Q: The target is an ABC transporter substrate-binding protein from a Gammaproteobacteria bacterium.

Target sequence: MFRIVLIVLAFEFSIGSEPEHVVSEFHDVLLSSMKSEAAFDERYAVLDEAVGKAFDVATITRISLGKSWREQSTEEQRGFSVLLRELIVATYTSRFSSFNDQRFELIEATEVRDGRWVVKTHLVKSDGGIVRLDYYFRDGFIFNVVADGVSDLSLRRADYASIIESGGLTGLRQSIRESIEEYRSSDAG

Starting minibinder: MKKEDLEELSEMMISFLEAEDNFYENGSNSKNIEKFFEILDKAFVKAFKVYFKSIRKELDKLFQ

The two are predicted to dock like this:
Amino acid sequence: MFRIVLIVLAFEFSIGSEPEHVVSEFHDVLLSSMKSEAAFDERYAVLDEAVGKAFDVATITRISLGKSWREQSTEEQRGFSVLLRELIVATYTSRFSSFNDQRFELIEATEVRDGRWVVKTHLVKSDGGIVRLDYYFRDGFIFNVVADGVSDLSLRRADYASIIESGGLTGLRQSIRESIEEYRSSDAG
Amino acid sequence: MKKEDLEELSEMMISFLEAEDNFYENGSNSKNIEKFFEILDKAFVKAFKVYFKSIRKELDKLFQ
Repeated sequence: MFRIVLIVLAFEFSIGSEPEHVVSEFHDVLLSSMKSEAAFDERYAVLDEAVGKAFDVATITRISLGKSWREQSTEEQRGFSVLLRELIVATYTSRFSSFNDQRFELIEATEVRDGRWVVKTHLVKSDGGIVRLDYYFRDGFIFNVVADGVSDLSLRRADYASIIESGGLTGLRQSIRESIEEYRSSDAG
Repeated sequence: MKKEDLEELSEMMISFLEAEDNFYENGSNSKNIEKFFEILDKAFVKAFKVYFKSIRKELDKLFQ
């Protein structure tokens, strides 16, 4: 009896992380990064690991590109996913660059249908201001973040459609590289 | 556009994007359904395009 209980508990503990734990760990890395006062590249390296653990970047890239994703070869799709991951990491590195007594609060974690979770949180700023940060999960990974009711996937899809219309996928790749460099070069730290 | 309307539009677009992805990832090939998704995609992109610059600025300000 005792050995069977230990095996079951170890098995349950090692199977996976709940969506709220994934968000909590990601938020802990954001807080640690902000408190570190390290340079952009050092913070970027830490956040790159955290994004890789928490986000389904392949799904985010596929949905963000829509039709243009399906027009690419497998190799081009992989390259674009790497590029978009770089942008996501640079964005978080820039947005969470300094600690000013911010904290994160878990509000609710709810399974809205099979394998799809929403984890609702607040970013609480020192002046009492609140940013709602809601994380949408598919199969244990984040595929969308909704900030104060605005879907990052929705914005990215619309932005990329506009850029592709004027400059194709080549123009979009260039725009993304410029955004990454802008985040890096504008960092005060 | 009012904040509540933007939030509703964002939620509707999320639902559309998930349905579209599921359709193509499941290997579905109905031309009528493909045309329906193309129409909705144009409508959503057009709606967000009107306010995109303002929305992007507001998102960047949220974290300052």

A: Every structure and outcome here is a computer prediction, with nothing measured in a lab.

Q: Is the binder mutant Leu6Val with Asp21Tyr predicted to improve on the starting sequence?

A: No, it is a step backward. Asp21 forms salt bridges with the target's Arg62 and Arg138, and tyrosine lies against them without balancing their charge. The shorter Val6 only grazes target Val150, which leucine rests on. Either loss could be responsible.

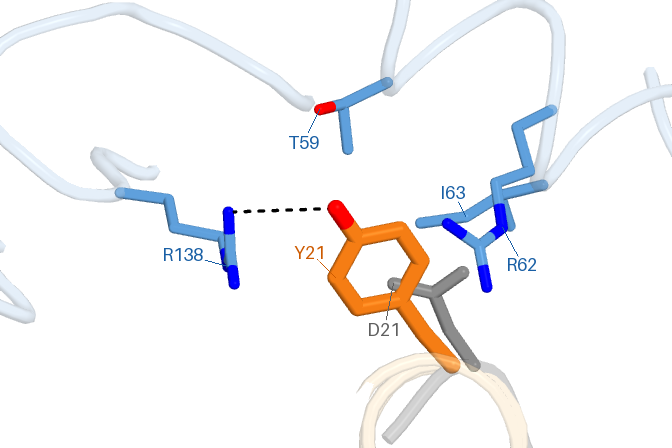
Asp21Tyr beside target Thr59, Arg62, Ile63 and Arg138, with the old side chain gray, the new one orange and target residues blue. Each close-up shows one of several predicted models, with close polar atoms joined by dashes; the text follows the consensus of the predictions, so the two can differ.

Q: Do Met13Thr and Glu18Tyr leave binding intact?

A: No, they are predicted to impair it. In the first helix, Thr13 hydrogen-bonds to target Ser154 but gives up methionine's contact with Arg157. Tyr18 still meets the target's Arg116, Arg138 and Phe143, without glutamate's salt bridges. Both mutations are dropped.

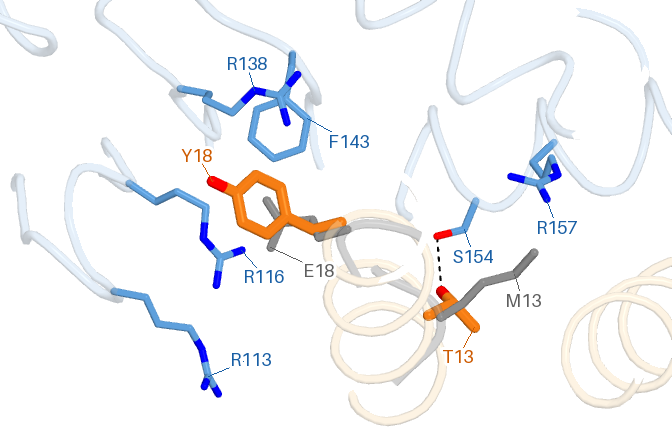
Glu18Tyr and Met13Thr with target Arg116, Arg138, Phe143, Ser154 and Arg157.

Q: Do Met13Phe and Leu59Lys make this a better binder?

A: No, it is predicted to be about the same, and neither is kept. Phe13 covers target Ser154 and Arg157 as methionine does. In the second helix, Lys59 retains leucine's contact with target Val150 and adds a salt bridge to Asp152, perhaps offset by repulsion from nearby Arg95.

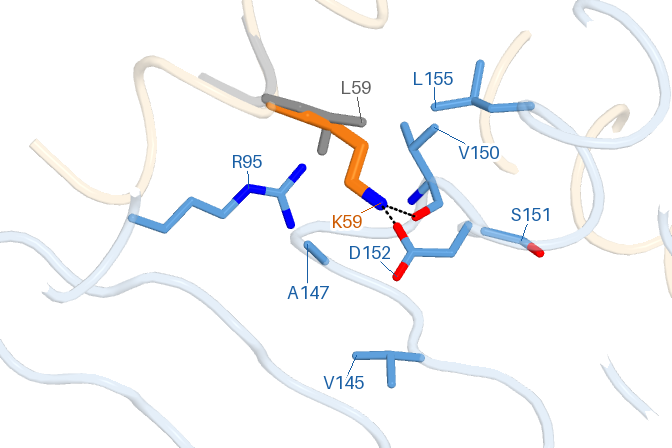
Leu59Lys among target Arg95, Val150, Asp152 and Leu155.

Q: Which way do Tyr24Ser and Leu59Val shift affinity?

A: Sharply downward, in the prediction. Tyr24 lies against target Arg70, and serine replaces that broad contact with a hydrogen bond. Val59 still reaches target Val150. Losing the ring is a plausible cause, though valine's poorer fit to a helix could also matter.

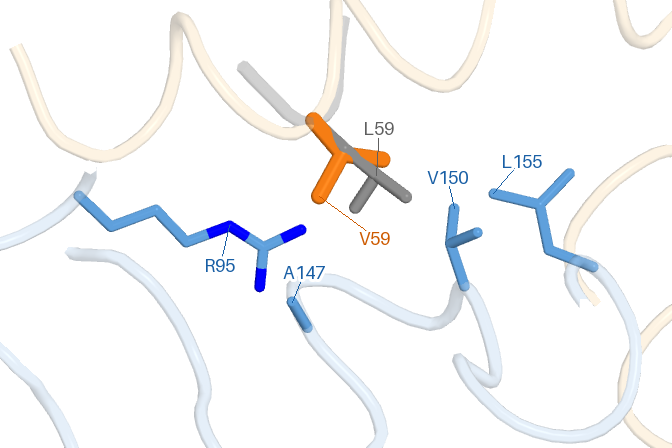
Leu59Val near target Ala147, Val150 and Leu155.

Q: How do Glu18Asp and Leu59Pro change binding?

A: They erode predicted binding. Asp18 keeps the salt bridges to target Arg116 and Arg138 but loses Phe143. Pro59 meets target Leu155 instead of Val150, and the binder's Leu6 also leaves Val150. Proline may be distorting the second helix, and the parent sequence stays.

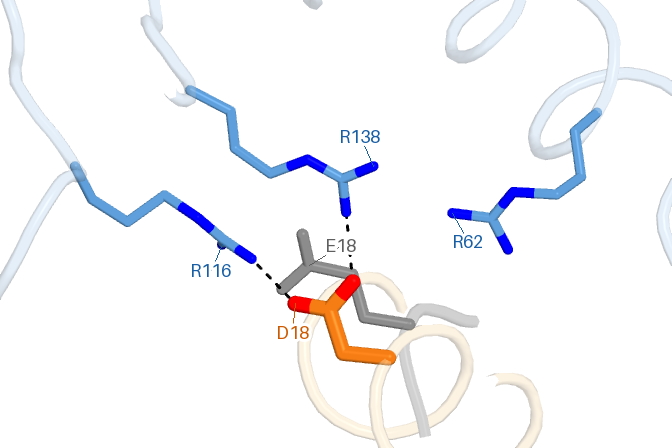
Glu18Asp with target Arg62, Arg116 and Arg138, the old binder laid onto the new pose.

Q: Is Glu20Lys with Leu59Met predicted to improve on the parent sequence?

A: No, they are roughly equal, so the parent stands. Lys20 replaces a salt bridge to target Arg157 with a like charge, while Met59 shifts from target Val150 to Ala147. That bridge seems dispensable, unless methionine compensates for it.

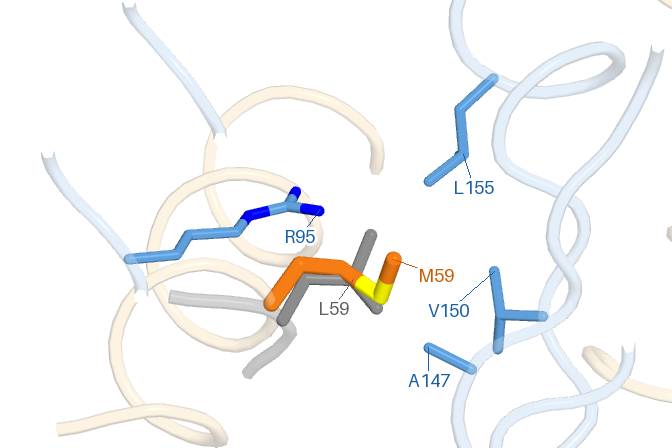
Leu59Met near target Arg95, Ala147 and Val150.

Q: Does binding survive Glu18Gln and Asp41Ser?

A: Yes, predicted binding is essentially untouched, though neither is adopted. Gln18 gives up its salt bridges but hydrogen-bonds to target Arg116 and stays against Phe143. Ser41, in the second helix, loses aspartate's bridge to target Arg157. Apparently neither position strictly needs a charge.

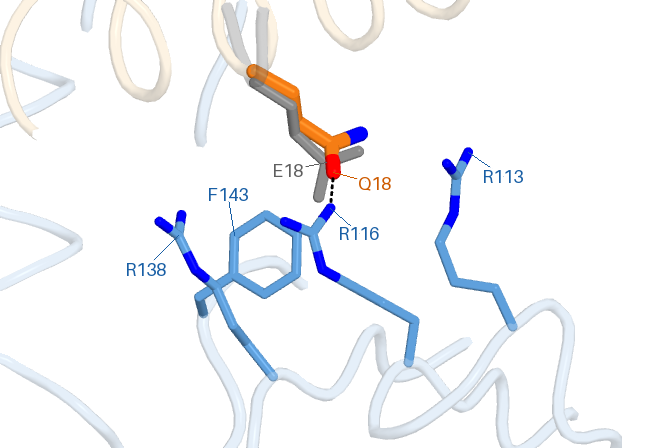
Glu18Gln beside target Arg116, Arg138 and Phe143.

Q: Do Arg56Lys and Glu58Tyr make a better binder?

A: Yes, they are predicted to, and this mutant becomes the parent sequence. Neither Arg56 nor Lys56 holds a steady contact, nor does Glu58, but Tyr58 leans on target Asp148 and hydrogen-bonds to it. The binder's Lys3 also gains a salt bridge to Asp148, and its Ser10 gains hydrogen bonds to target Gly149 and Ser154. Replacing an acid with a hydrogen-bond donor near Asp148 plausibly helps, although the mutations are not tested separately.

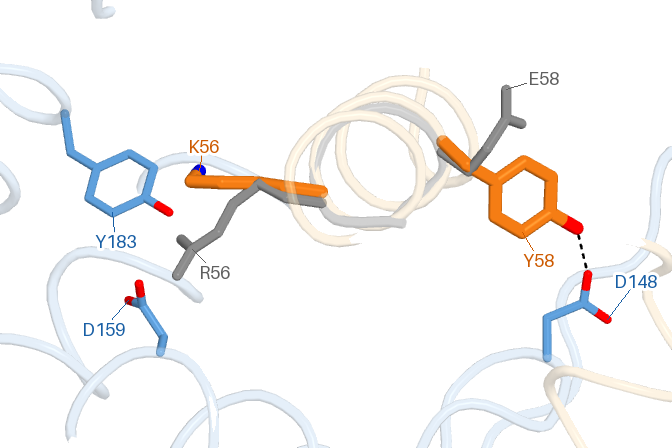
Arg56Lys and Glu58Tyr with target Asp148, Asp159 and Tyr183.

Q: In which direction do Glu20Asp and Tyr24Trp move affinity?

A: Predicted affinity drops. Asp20 keeps the bridge to target Arg157 and Trp24 still lies against Arg70, so these contacts do not explain it. Elsewhere, the binder's Ser10 loses its bond to target Ser154 and its Phe48 leaves Leu155.

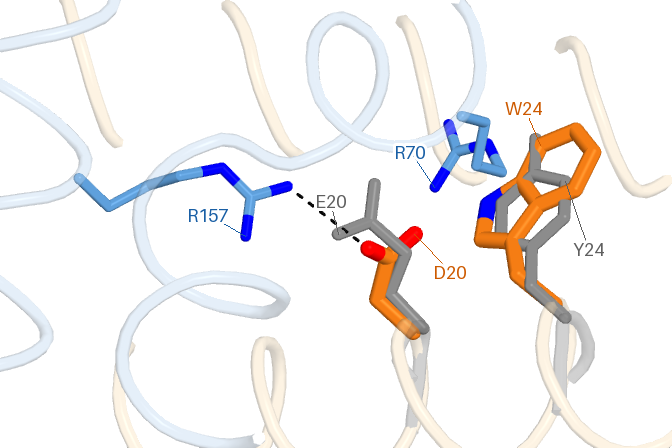
Glu20Asp and Tyr24Trp with target Arg157 and Arg70.

Q: What do Glu20Asp and Ile55Val do to binding?

A: They erode predicted binding severely. Here Asp20 has no lasting contact with target Arg157, while the smaller Val55 still meets Leu155. Both Asp20 mutants fare badly and lose the bond from the binder's Ser10 to target Ser154. Since lysine is tolerated at position 20, aspartate's weak helix preference may matter more than the bridge, and valine may add to the damage.

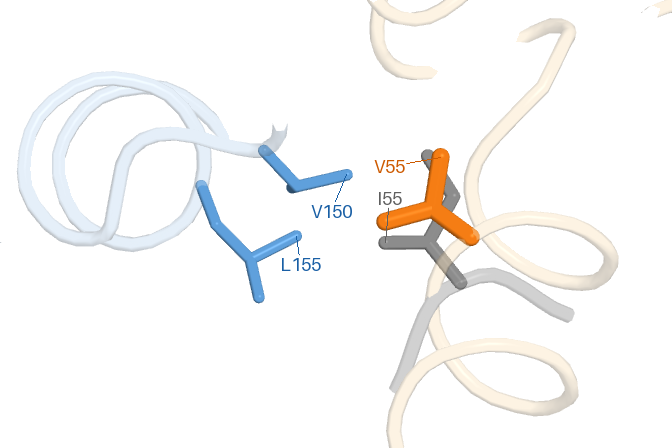
Ile55Val beside target Val150 and Leu155.

Q: Is Phe16Val with Leu59Phe a predicted improvement?

A: No, it is a step back. Phe16 only brushes target Arg157, and valine makes no steady contact. Phe59 keeps target Val150 and adds Ala147, while the binder's Leu17 loses target Leu153. The mutated residues' contacts offer no clear explanation.

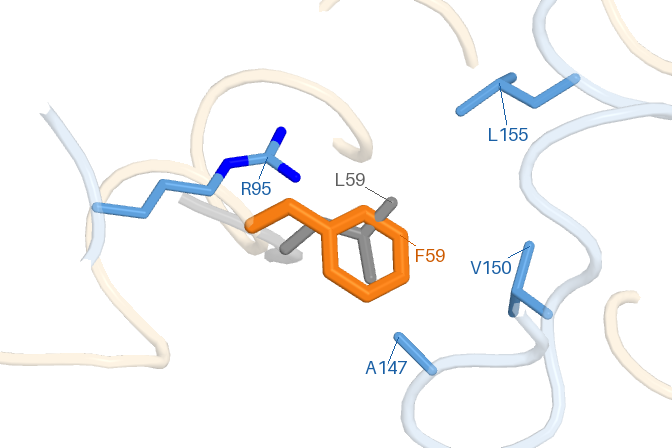
Leu59Phe near target Ala147, Val150 and Leu155.

Q: Do Leu6Gln and Tyr58Leu leave binding intact?

A: No, predicted binding suffers. Polar Gln6 abandons the hydrophobic contact with target Val150, and Leu58 loses tyrosine's hold on Asp148. The binder's Lys3 and Leu59 also let go of this target loop, suggesting that the contacts around it support one another.

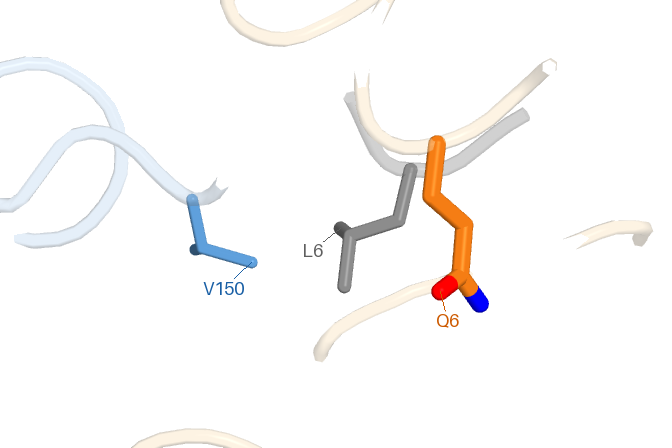
Leu6Gln beside target Val150.

Q: Is the binder any better with Ser10Ala and Glu25Ser?

A: No, it is predicted to be far worse. Ser10 hydrogen-bonds to the target backbone at Gly149 and Ser151 and also bonds to Ser154, whereas alanine, lacking a hydroxyl, only skims them. Ser25 loses glutamate's salt bridge to target Arg62. Either polar anchor could account for the fall.

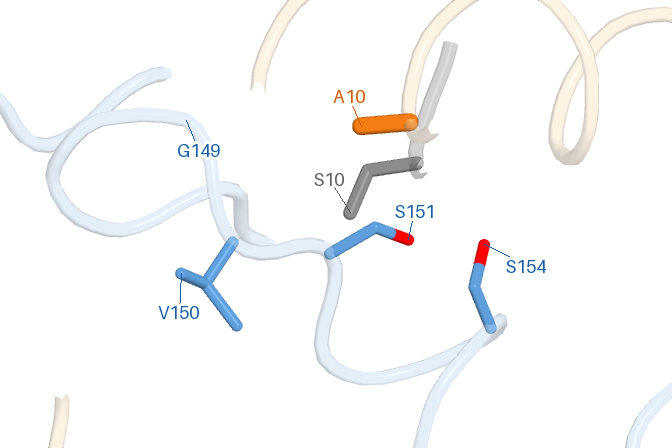
Ser10Ala with target Gly149, Val150, Ser151 and Ser154.

Q: Which way does affinity go with Glu20Tyr and Asp41Tyr?

A: Steeply down, by prediction. Both acids form salt bridges with target Arg157; Tyr41 merely rests against it and Tyr20 hardly reaches it. Earlier mutants tolerate losing either acid, so Arg157 may need at least one, or the rings may be too bulky.

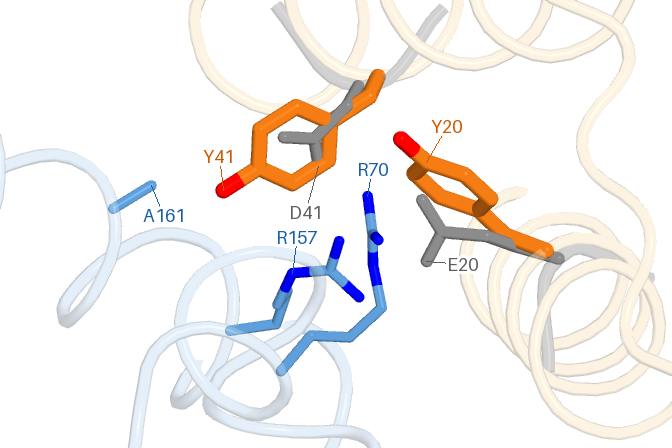
Asp41Tyr and Glu20Tyr with target Arg70, Arg157 and Ala161.

Q: How do Glu38Asp and Leu62Ala affect binding?

A: They leave predicted binding about as it is, and are not kept. Asp38 loses the salt bridge to target Lys67. Near the binder's tail, Ala62 gives up leucine's contacts with target Val131 and Asp148 but retains the backbone hydrogen bond to Lys125, which needs no particular side chain.

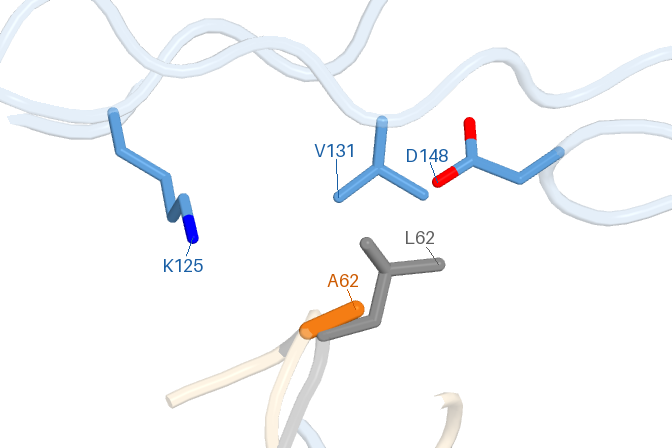
Leu62Ala with target Lys125, Val131 and Asp148.

Q: Is Glu18Asn with Glu38Asp expected to beat the parent sequence?

A: No, it is roughly equal, and the parent remains. Asn18 trades contacts with target Arg116 and Phe143 for a hydrogen bond to Arg138, and Asp38 again misses Lys67. Neither the Phe143 contact nor the Lys67 bridge looks essential.

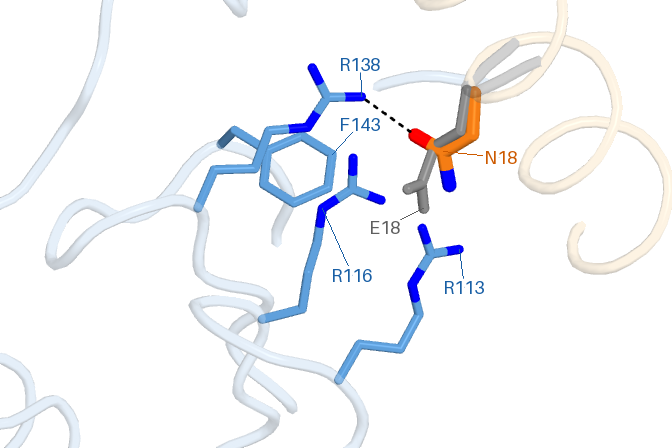
Glu18Asn near target Arg116, Arg138 and Phe143.

Q: Does binding hold up with Met13Arg and Phe63Trp?

A: No, it is predicted to weaken. Arg13 loses methionine's snug contact with target Ser154 and Arg157 and puts a positive charge beside the latter. Trp63 retains target Arg95, Phe96 and Leu133 but loses Leu123 and Val131. Repulsion, a poorer fit of the larger ring, or both may be responsible.

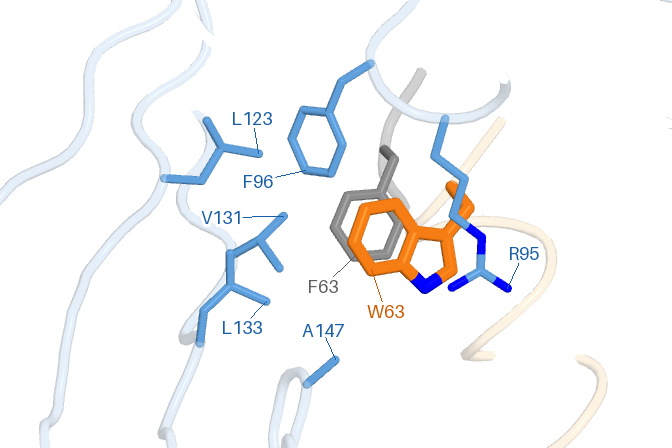
Phe63Trp among target Arg95, Phe96, Leu123, Val131 and Leu133.

Q: Do Met13Phe and Phe52Leu make a better binder?

A: Yes, they are predicted to, and both are kept. Phe13 preserves the contacts with target Ser154 and Arg157. Leu52 stays against target Asp159 and swaps Leu155 for Ala158. The binder's Ile14 now meets target Leu153 and its Lys49 reaches Ser162, although some contacts with Gly149 through Ser151 disappear. The helices may sit better against the target, but Met13Phe earlier brings no gain alongside Leu59Lys, and neither mutation can be credited alone.

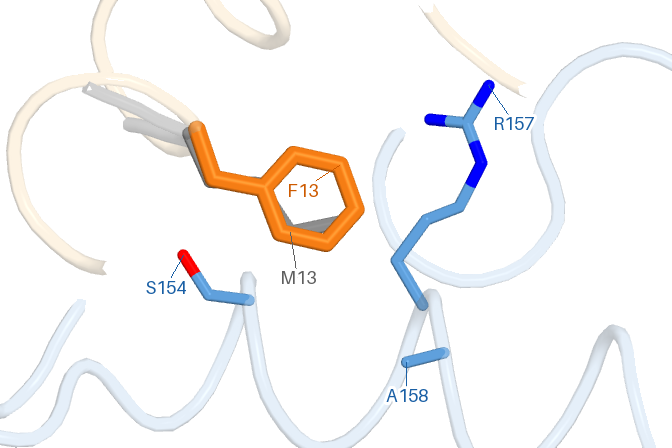
Met13Phe beside target Ser154, Arg157 and Ala158.

Q: Which design is best overall?

A: This last mutant, which carries Met13Phe, Phe52Leu, Arg56Lys and Glu58Tyr. It is predicted to bind far better than the start, with a confidently modelled interface in which Lys56 now forms a salt bridge to target Asp159.

Final sequence: MKKEDLEELSEMFISFLEAEDNFYENGSNSKNIEKFFEILDKAFVKAFKVYLKSIKKYLDKLFQ

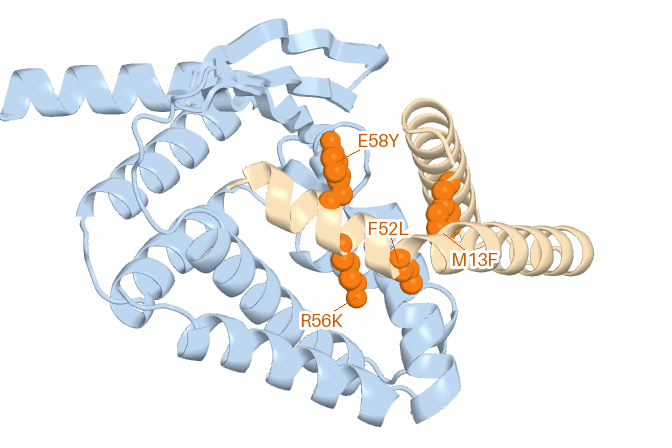
The whole final complex, target pale blue and binder pale orange, with side chains that differ from the start as orange spheres.

Q: What does this target want from a binder?

A: Because the mutations come in pairs, single-position lessons are inferences. The predictions favor hydrophobic side chains along the target helix from Leu153 to Ala161, supplied by the binder's Phe13, Ile14, Leu17, Phe48, Leu52 and Ile55. At the preceding target loop they favor Leu6 against Val150, a small hydroxyl at binder position 10, and Tyr58 on Asp148. The binder's Phe63 suits the mostly hydrophobic patch around target Phe96.

For the target's arginines, the predictions favor acids at binder positions 21 and 25 facing Arg62, at least one acid at 20 or 41 facing Arg157, and Tyr24 against Arg70. Binder position 18 accepts glutamate or a neutral amide, 38 and 62 tolerate shorter side chains, and 59 tolerates long, flexible ones.

They disfavor mutants that replace the arginine-facing acids with tyrosine, put threonine or arginine at binder position 13, aspartate at 20, tryptophan at 63, or valine, proline or phenylalanine at 59, or remove the hydroxyl of Ser10 or the ring of Tyr24.